Interviewer: The target is a 3'-5' exonuclease from a Glycomyces species, possibly one domain of it: EPRFVAQPDEQSEVEAVVDQVVAWAEAGSELNSIVVCMPNGKAIRRHVEAIEAAGLPALAVRDEVPEDDAVHVTTVNGLKGTEYHRVVITGVGAKRYPRRFATDLAQTDPIAHAQAIERERNLLFVALTRACRELTVVWSGEPSPLLNQG

The starting minibinder is: MTYPQLYAKIFIYLDDINSSKDKIKAIRRIVEDSGYSLDTIKIVVFYIEENVGDDESFNELYKELKELKKLKQ

Predicted complex (target, then binder):
């Protein structure tokens, strides 16, 4: 059963992500069975650094899934074709998802807009189905409209 | 083609490429095929900034694109 965590701002959102990861690690989960993912890769470093500041090794996953004993951080796209025991999805508030390339089409090309939104919905669905055991979804502000449609 | 349409086409095309190596090649080709247009360079720079994070394999490409963007502005 997914856990949904709303936060008031981006800093508290990152802290909630880290708190969840730490809780899983303290409960005995293998670190490389835990992944944090978000839509925009620019946030990867912030999350790696925040996890490391909490005392856990973390690393960005790009092309290959590493075997290193560390928490994995990647994008929603980077989760395609993978499975993890425990997944945190973050950065999925209404201001961040669907991503701007899709929302910017709404008035100029409604057909392309609908196609881009459907693509964003499918990507989120893939991420929501990658957890074998536990899934936590964290955002700040209002949740993405795509979280409740389905 | 409007700027939002161009932006979305490039963004989606790149996002469907999983490999960093293939994505780098695609970005170089997109820029070359555009005739090094400023709009295309801006879009691919923005894509890298928003989606690639600190992936070191993109460092050379990003530096080159930032220099091209400055020259064209």
């Amino acid at each position: 059963e997914p856990r949904f965590v709303a936060q008031p701002d981006e800093q508290s959102e990152v802290e909630a992500v880290v708190d969840q990861v730490v809780a899983w690690a303290e409960a005995g989960s293998e670190l490389n069975s835990i992944v944090v993912c978000m839509p925009n890769g620019k946030a990867i470093r912030r999350h790696v650094e925040a996890i490391e500041a909490a005392g856990l090794p973390a690393l960005a996953v790009r092309d290959e899934v590493p075997e290193d004993d560390a928490v994995h951080v990647t994008t929603v796209n980077g989760l395609k074709g993978t499975e993890y025991h425990r997944v945190v999805i973050t950065g999925v508030g209404a201001k961040r998802y669907p991503r701007r390339f899709a929302t910017d089409l709404a008035q100029t090309d409604p057909i392309a807009h609908a196609q881009a939104i459907e693509r964003e919905r499918n990507l989120l669905f893939v991420a929501l189905t990658r957890a074998c055991r536990e899934l936590t979804v964290v955002w700040s502000g209002e949740p993405s409209p795509l979280l409740n449609q389905g | 083609m409007t700027y939002p349409q161009l932006y979305a086409k490039i963004f989606i095309y790149l996002d469907d490429i999983n490999s960093s190596k293939d994505k780098i090649k695609a970005i170089r080709r997109i820029v070359e095929d555009s005739g090094y247009s400023l709009d295309t360079i801006k879009i691919v720079v923005f894509y890298i900034e928003e989606n690639v994070g600190d992936d070191e394999s993109f460092n050379e490409l990003y530096k080159e694109l930032k220099e091209l963007k400055k020259l064209k502005q």

Designer: Every structure and binding outcome here is a prediction, with no experimental measurement behind it.

Interviewer: What happens with valine in place of Glu50, in the binder's third helix?

Designer: It ranks far worse than the starting design, our template. Glu50 forms a salt bridge with the target's Lys42, and its backbone hydrogen-bonds to those of Gly41 and Lys42. With valine, no reliable complex emerges. Valine is uncharged and suits helices poorly, and either property may matter.

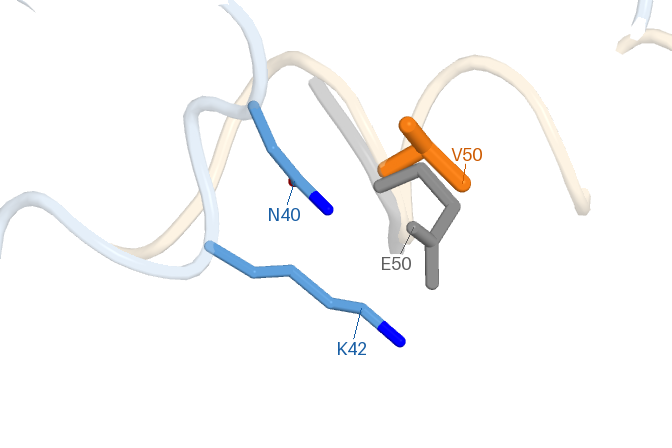
Valine (orange) in place of the binder's Glu50 (gray), with the target's Asn40 and Lys42 in blue. The close-ups each come from a single predicted structure, whose polar contacts are dashed; the text counts only contacts that most of the models share.

Interviewer: And aspartate in place of Ile12, in the first helix?

Designer: Predicted affinity is much lower. Ile12 rests against the target's Phe101 and Arg119, whereas this design has no dependable placement. Aspartate could in principle pair with arginine, but the spot seems to need a nonpolar side chain.

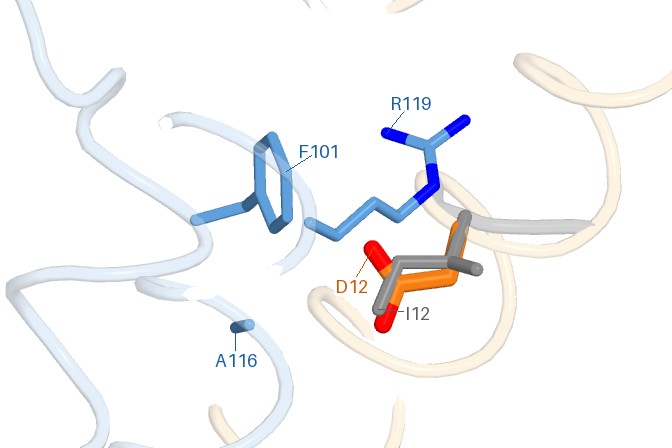
Aspartate in place of Ile12, laid onto the template's pose, near the target's Phe101, Ala116 and Arg119.

Interviewer: What about lysines in place of Tyr7, Glu32 and Val52?

Designer: That design ranks far worse, and its position is uncertain. In the template, Tyr7 lies against the target's Phe101, Val52 grazes Arg62 from a loop, and Glu32 in the second helix has no lasting contact. Lost aromatic packing is a plausible cause, but the replacements cannot be judged separately.

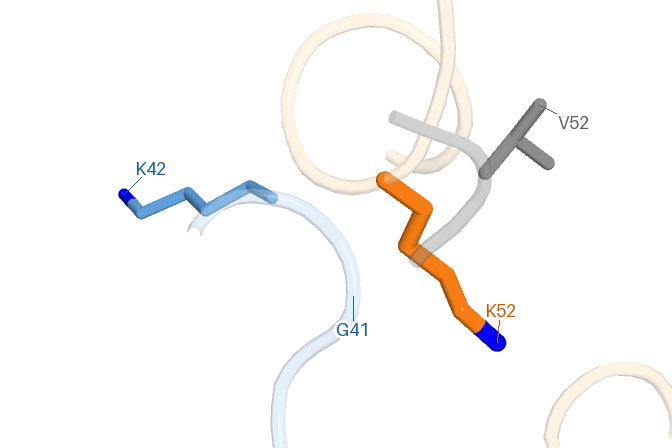
Lysine in place of Val52, with the target's Gly41 and Lys42.

Interviewer: How does glycine in place of Asp15 fare?

Designer: It is predicted to bind much more weakly. From the first helix, Asp15 hydrogen-bonds to the target's Asn77 and forms salt bridges with Arg99 and Arg119. The glycine design finds no convincing fit, probably because it gives up the carboxylate and may also loosen the helix.

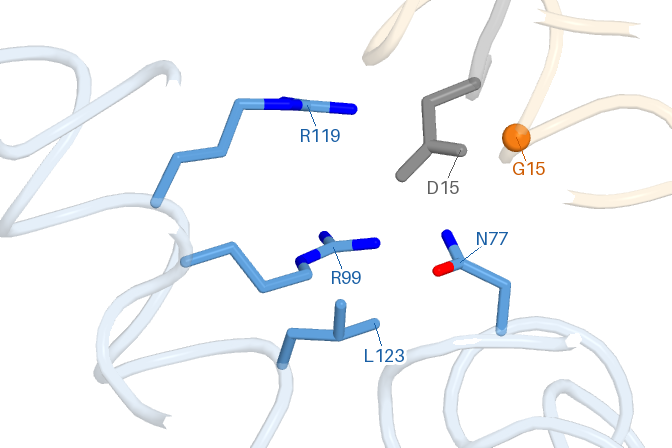
Glycine in place of Asp15, with the target's Asn77, Arg99 and Arg119.

Interviewer: Take serine in place of Ala8, tryptophan in place of Phe46 and glutamine in place of Glu50.

Designer: Together they rank far worse. Serine keeps alanine's contact with the target's Leu105, tryptophan gains one with Arg100, and the binder's Tyr7 now reaches Asp104. Glutamine, however, trades the bonds to the target's Gly41 and Lys42 for a backbone hydrogen bond to Asn40. That loss may outweigh the gains, though nothing isolates it.

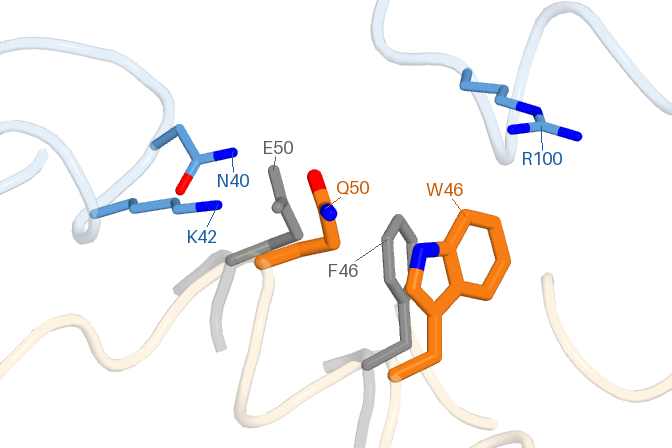
Glutamine in place of Glu50 and tryptophan in place of Phe46, with the target's Asn40, Lys42 and Arg100.

Interviewer: What of glutamate in place of Gln5, arginine in place of Tyr7 and serine in place of Asp55?

Designer: Predicted affinity is far lower. Gln5 hydrogen-bonds to the target's Asp109, where glutamate sets acid beside acid. Arginine leaves the target's Phe101 to pair with Asp104, but sits near the positive Arg100. Serine only brushes the target's Arg62, which Asp55 leans on, and the binder's Asp15 loses a hydrogen bond to Asn77 and its bridge to Arg119. Repulsion and lost contacts may both contribute.

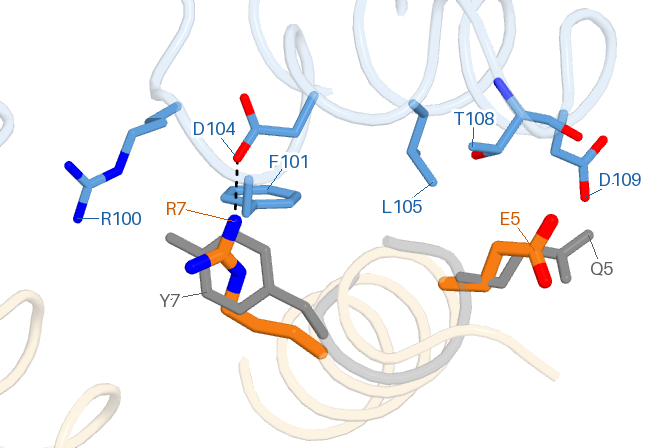
Glutamate in place of Gln5 and arginine in place of Tyr7, with the target's Arg100, Phe101, Asp104 and Asp109.

Interviewer: And proline in place of Ala8, serine in place of Asp15 and alanine in place of Asn18?

Designer: This ranks far worse, with no trustworthy pose. Proline may disrupt the first helix where it meets the target's Leu105, and serine cannot form Asp15's salt bridges. Asn18, in a loop, hardly reaches the target's Asp63, so it is a less likely culprit.

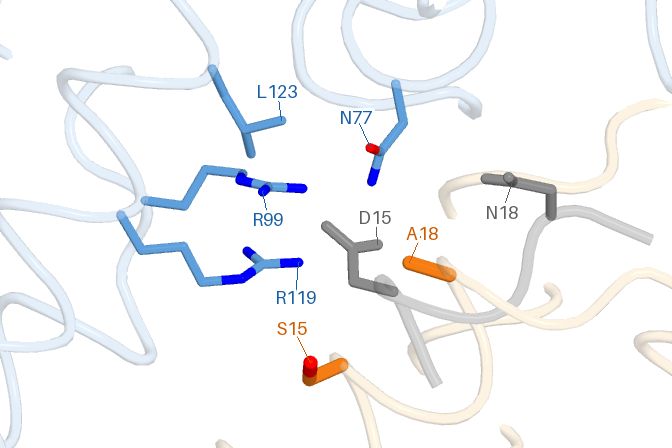
Serine in place of Asp15 and alanine in place of Asn18, laid onto the template's pose, with the target's Asn77, Arg99 and Arg119.

Interviewer: What does lysine in place of Asp15 do?

Designer: The design is predicted to bind more weakly, and in a different pose. Instead of aspartate's partners, lysine finds the target's Glu83 for a salt bridge and the backbone of Thr129 for a hydrogen bond, with the like-charged Arg130 nearby. I infer that the original site, between arginines, disfavors a positive charge.

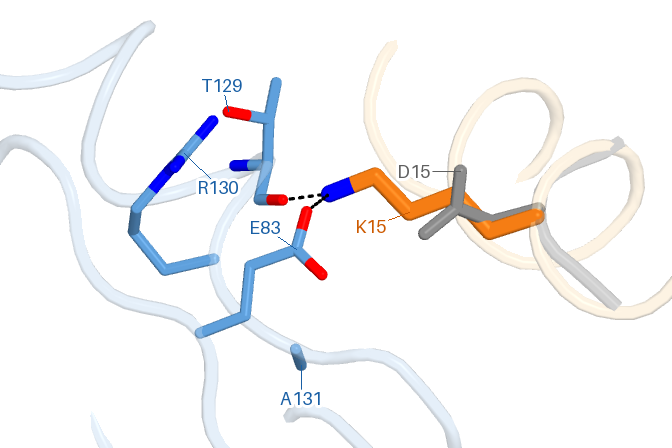
Lysine in place of Asp15, with the template laid onto the new pose, near the target's Glu83, Thr129 and Arg130.

Interviewer: How about arginine in place of Ala8, glutamate in place of Asp15 and lysine in place of Glu49?

Designer: It ranks much worse, and no clear binding mode appears. Arginine may crowd the target's Leu105, glutamate keeps the charge but may be too long, and lysine could repel the target's Lys42, which Glu49 skims. Any of these could be responsible.

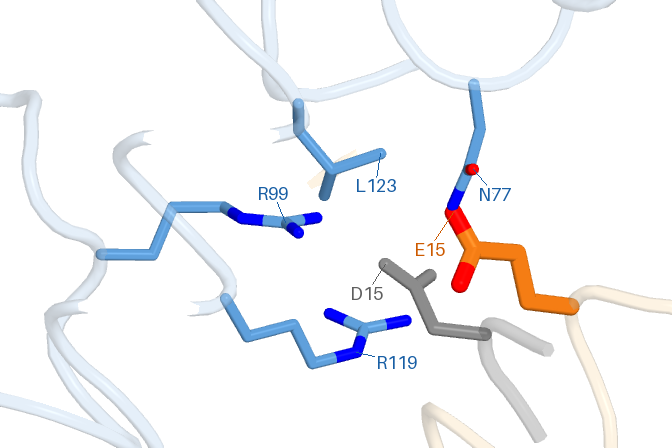
Glutamate in place of Asp15, laid onto the template's pose, with the target's Asn77, Arg99 and Arg119.

Interviewer: And lysine in place of Glu50?

Designer: Predicted affinity is lower. Glutamate's bonds to the target's Gly41 and Lys42 give way to a backbone hydrogen bond to Asn40. The binder adjusts: its Glu49 gains a backbone hydrogen bond to Lys42, and its Ser19 takes over a hydrogen bond to the target's Asp63 from Ser20. Losing the salt bridge probably hurts, but lysine costs less than valine, so charge cannot explain everything.

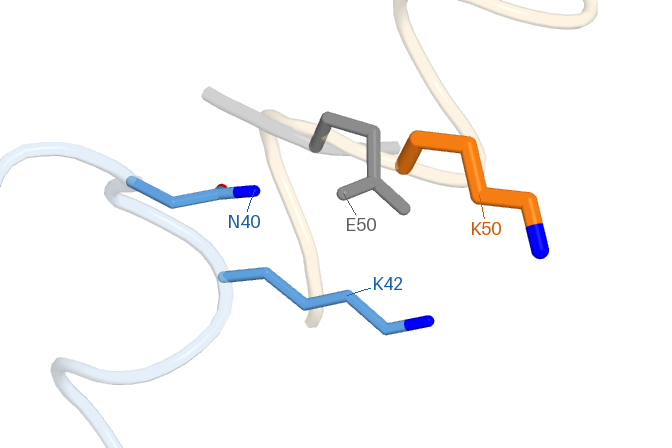
Lysine in place of Glu50, with the target's Asn40 and Lys42.

Interviewer: What about aspartate in place of Phe46, in the third helix?

Designer: It ranks better and becomes the template. Phenylalanine has no consistent partner on the target, while aspartate forms a salt bridge with Arg100. The gain likely comes from offering that arginine an opposite charge from a previously idle position.

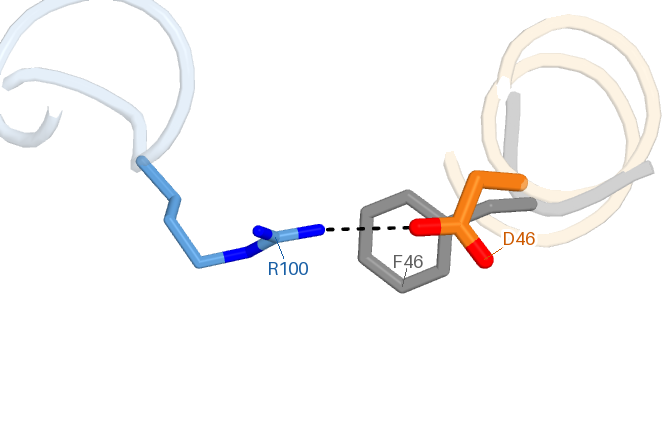
Aspartate in place of Phe46, with the target's Arg100.

Interviewer: On that template, how does tyrosine in place of Asp54 do?

Designer: It is predicted to bind far more weakly. In the template, this loop aspartate forms salt bridges with the target's Arg45 and Arg62, plus a backbone hydrogen bond to Arg62. Tyrosine cannot supply those charge pairs, which may be why this design has no settled placement.

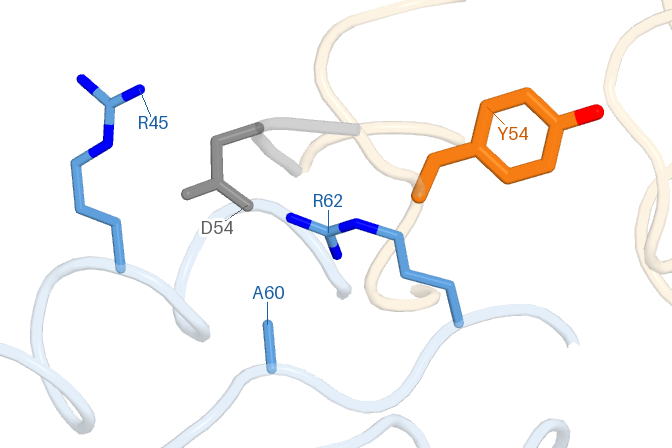
Tyrosine in place of Asp54, laid onto the template's pose, with the target's Arg45, Ala60 and Arg62.

Interviewer: And asparagine in place of Ser20, in the second helix?

Designer: The ranking is essentially unchanged, so the template keeps serine. Asparagine retains the backbone hydrogen bond to the target's Asp63 but drops serine's additional one, and the binder's Thr2 and Gln5 come away from the target's Thr108. Those contacts appear to count for little.

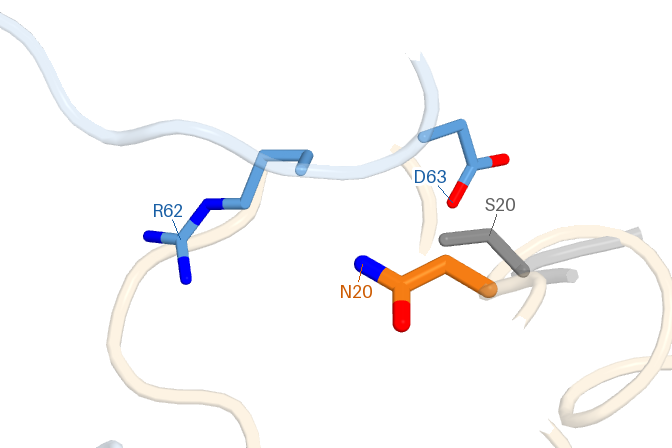
Asparagine in place of Ser20, with the target's Arg62 and Asp63.

Interviewer: What comes of threonine in place of Ser19, proline in place of Gly53 and tyrosine in place of Asp54?

Designer: Predicted affinity is higher, and all three join Asp46 in the template. Proline sits against the target's Gly41, which glycine only grazes, and tyrosine exchanges the salt bridges for packing against Ile44, Ala60 and Arg62. Threonine, like serine, scarcely meets the target's Asp63. Elsewhere, the binder's Asp15 gains packing against Asn77 and its Gln5 leaves Thr108.

Since tyrosine alone ranks far worse, its context matters. Proline may stiffen the loop so that the ring fits, though a contribution from threonine cannot be excluded.

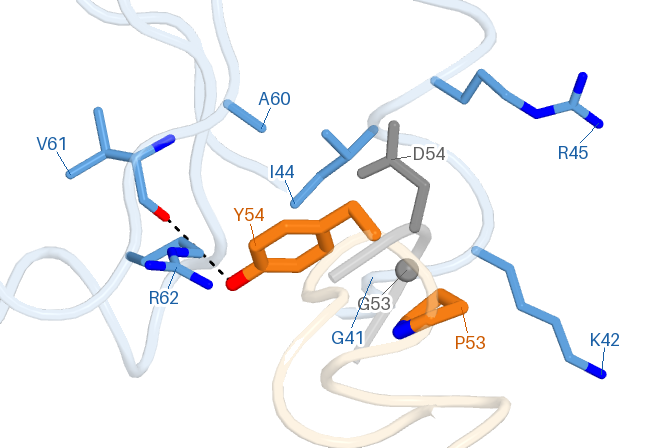
Tyrosine in place of Asp54 and proline in place of Gly53, with the target's Gly41, Ile44, Ala60 and Arg62.

Interviewer: Consider threonine in place of Tyr7, asparagine in place of Phe11 and alanine in place of Val44.

Designer: That design ranks far worse and cannot be placed with confidence. Tyr7 and Phe11 both press against the target's Phe101, and smaller polar side chains probably cover its ring poorly. Val44 has no regular target contact, although shrinking it could affect the binder's own fold.

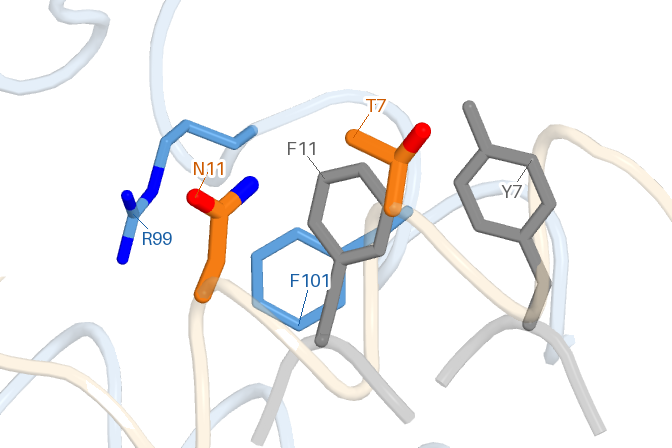
Asparagine in place of Phe11 and threonine in place of Tyr7, with the target's Arg99 and Phe101.

Interviewer: And arginine in place of Tyr7, serine in place of Thr19 and glycine in place of Pro53?

Designer: Predicted affinity is much lower, with no well-defined complex. The design removes the tyrosine that meets the target's Phe101 and the proline that meets Gly41, while position 19 has little contact to lose. It also leaves the binder's Tyr54 without the replacements that accompany it in the template, so both helix and loop may suffer.

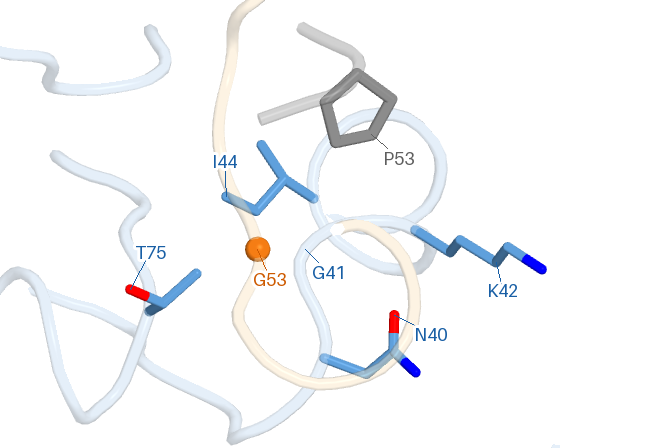
Glycine in place of Pro53, laid onto the template's pose, with the target's Gly41, Lys42 and Ile44.

Interviewer: Which design ranks best overall?

Designer: The one with threonine in place of Ser19, aspartate in place of Phe46, proline in place of Gly53 and tyrosine in place of Asp54. It ranks better than the start, and its interface is predicted with confidence. Its sequence is: MTYPQLYAKIFIYLDDINTSKDKIKAIRRIVEDSGYSLDTIKIVVDYIEENVPYDESFNELYKELKELKKLKQ

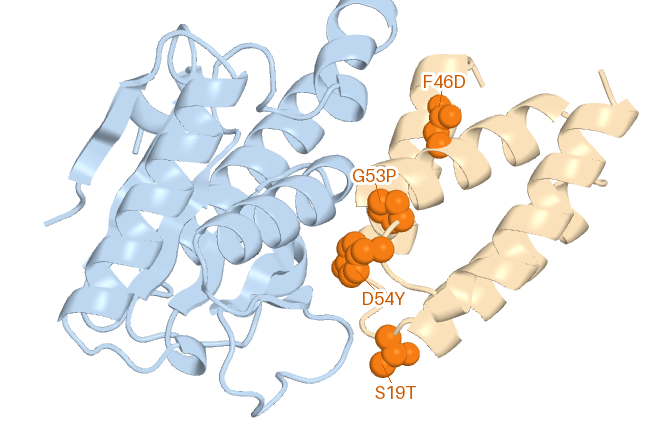
The whole final complex, with the target pale blue, the binder pale orange and the side chains that differ from the start as orange spheres.

Interviewer: What does this target want from a binder?

Designer: The predictions favor a first helix with aromatics at positions 7 and 11 and a nonpolar side chain at 12, gathered around the target's Phe101. Alongside them, the binder's small Ala8 meets Leu105, its neutral Gln5 meets Asp109, and its Asp15 and Asp16 engage the patch formed by Asn77, Arg99 and Arg119. Position 20 accepts serine or asparagine beside the target's Asp63.

In the third helix they favor glutamate at 50 and aspartate at 46, although neither salt bridge persists in the final model, where Glu50 keeps its backbone bond to the target's Gly41. In the following loop, Pro53 and Tyr54, introduced with Thr19, cover the target's Gly41, Ile44, Ala60 and Arg62.

They disfavor aspartate at 12, glycine or lysine at 15, valine or lysine at 50, and tyrosine at 54 on its own. Stripping the first helix of aromatics or putting an acid beside the target's Asp109 also looks costly, though that evidence comes only from combined replacements.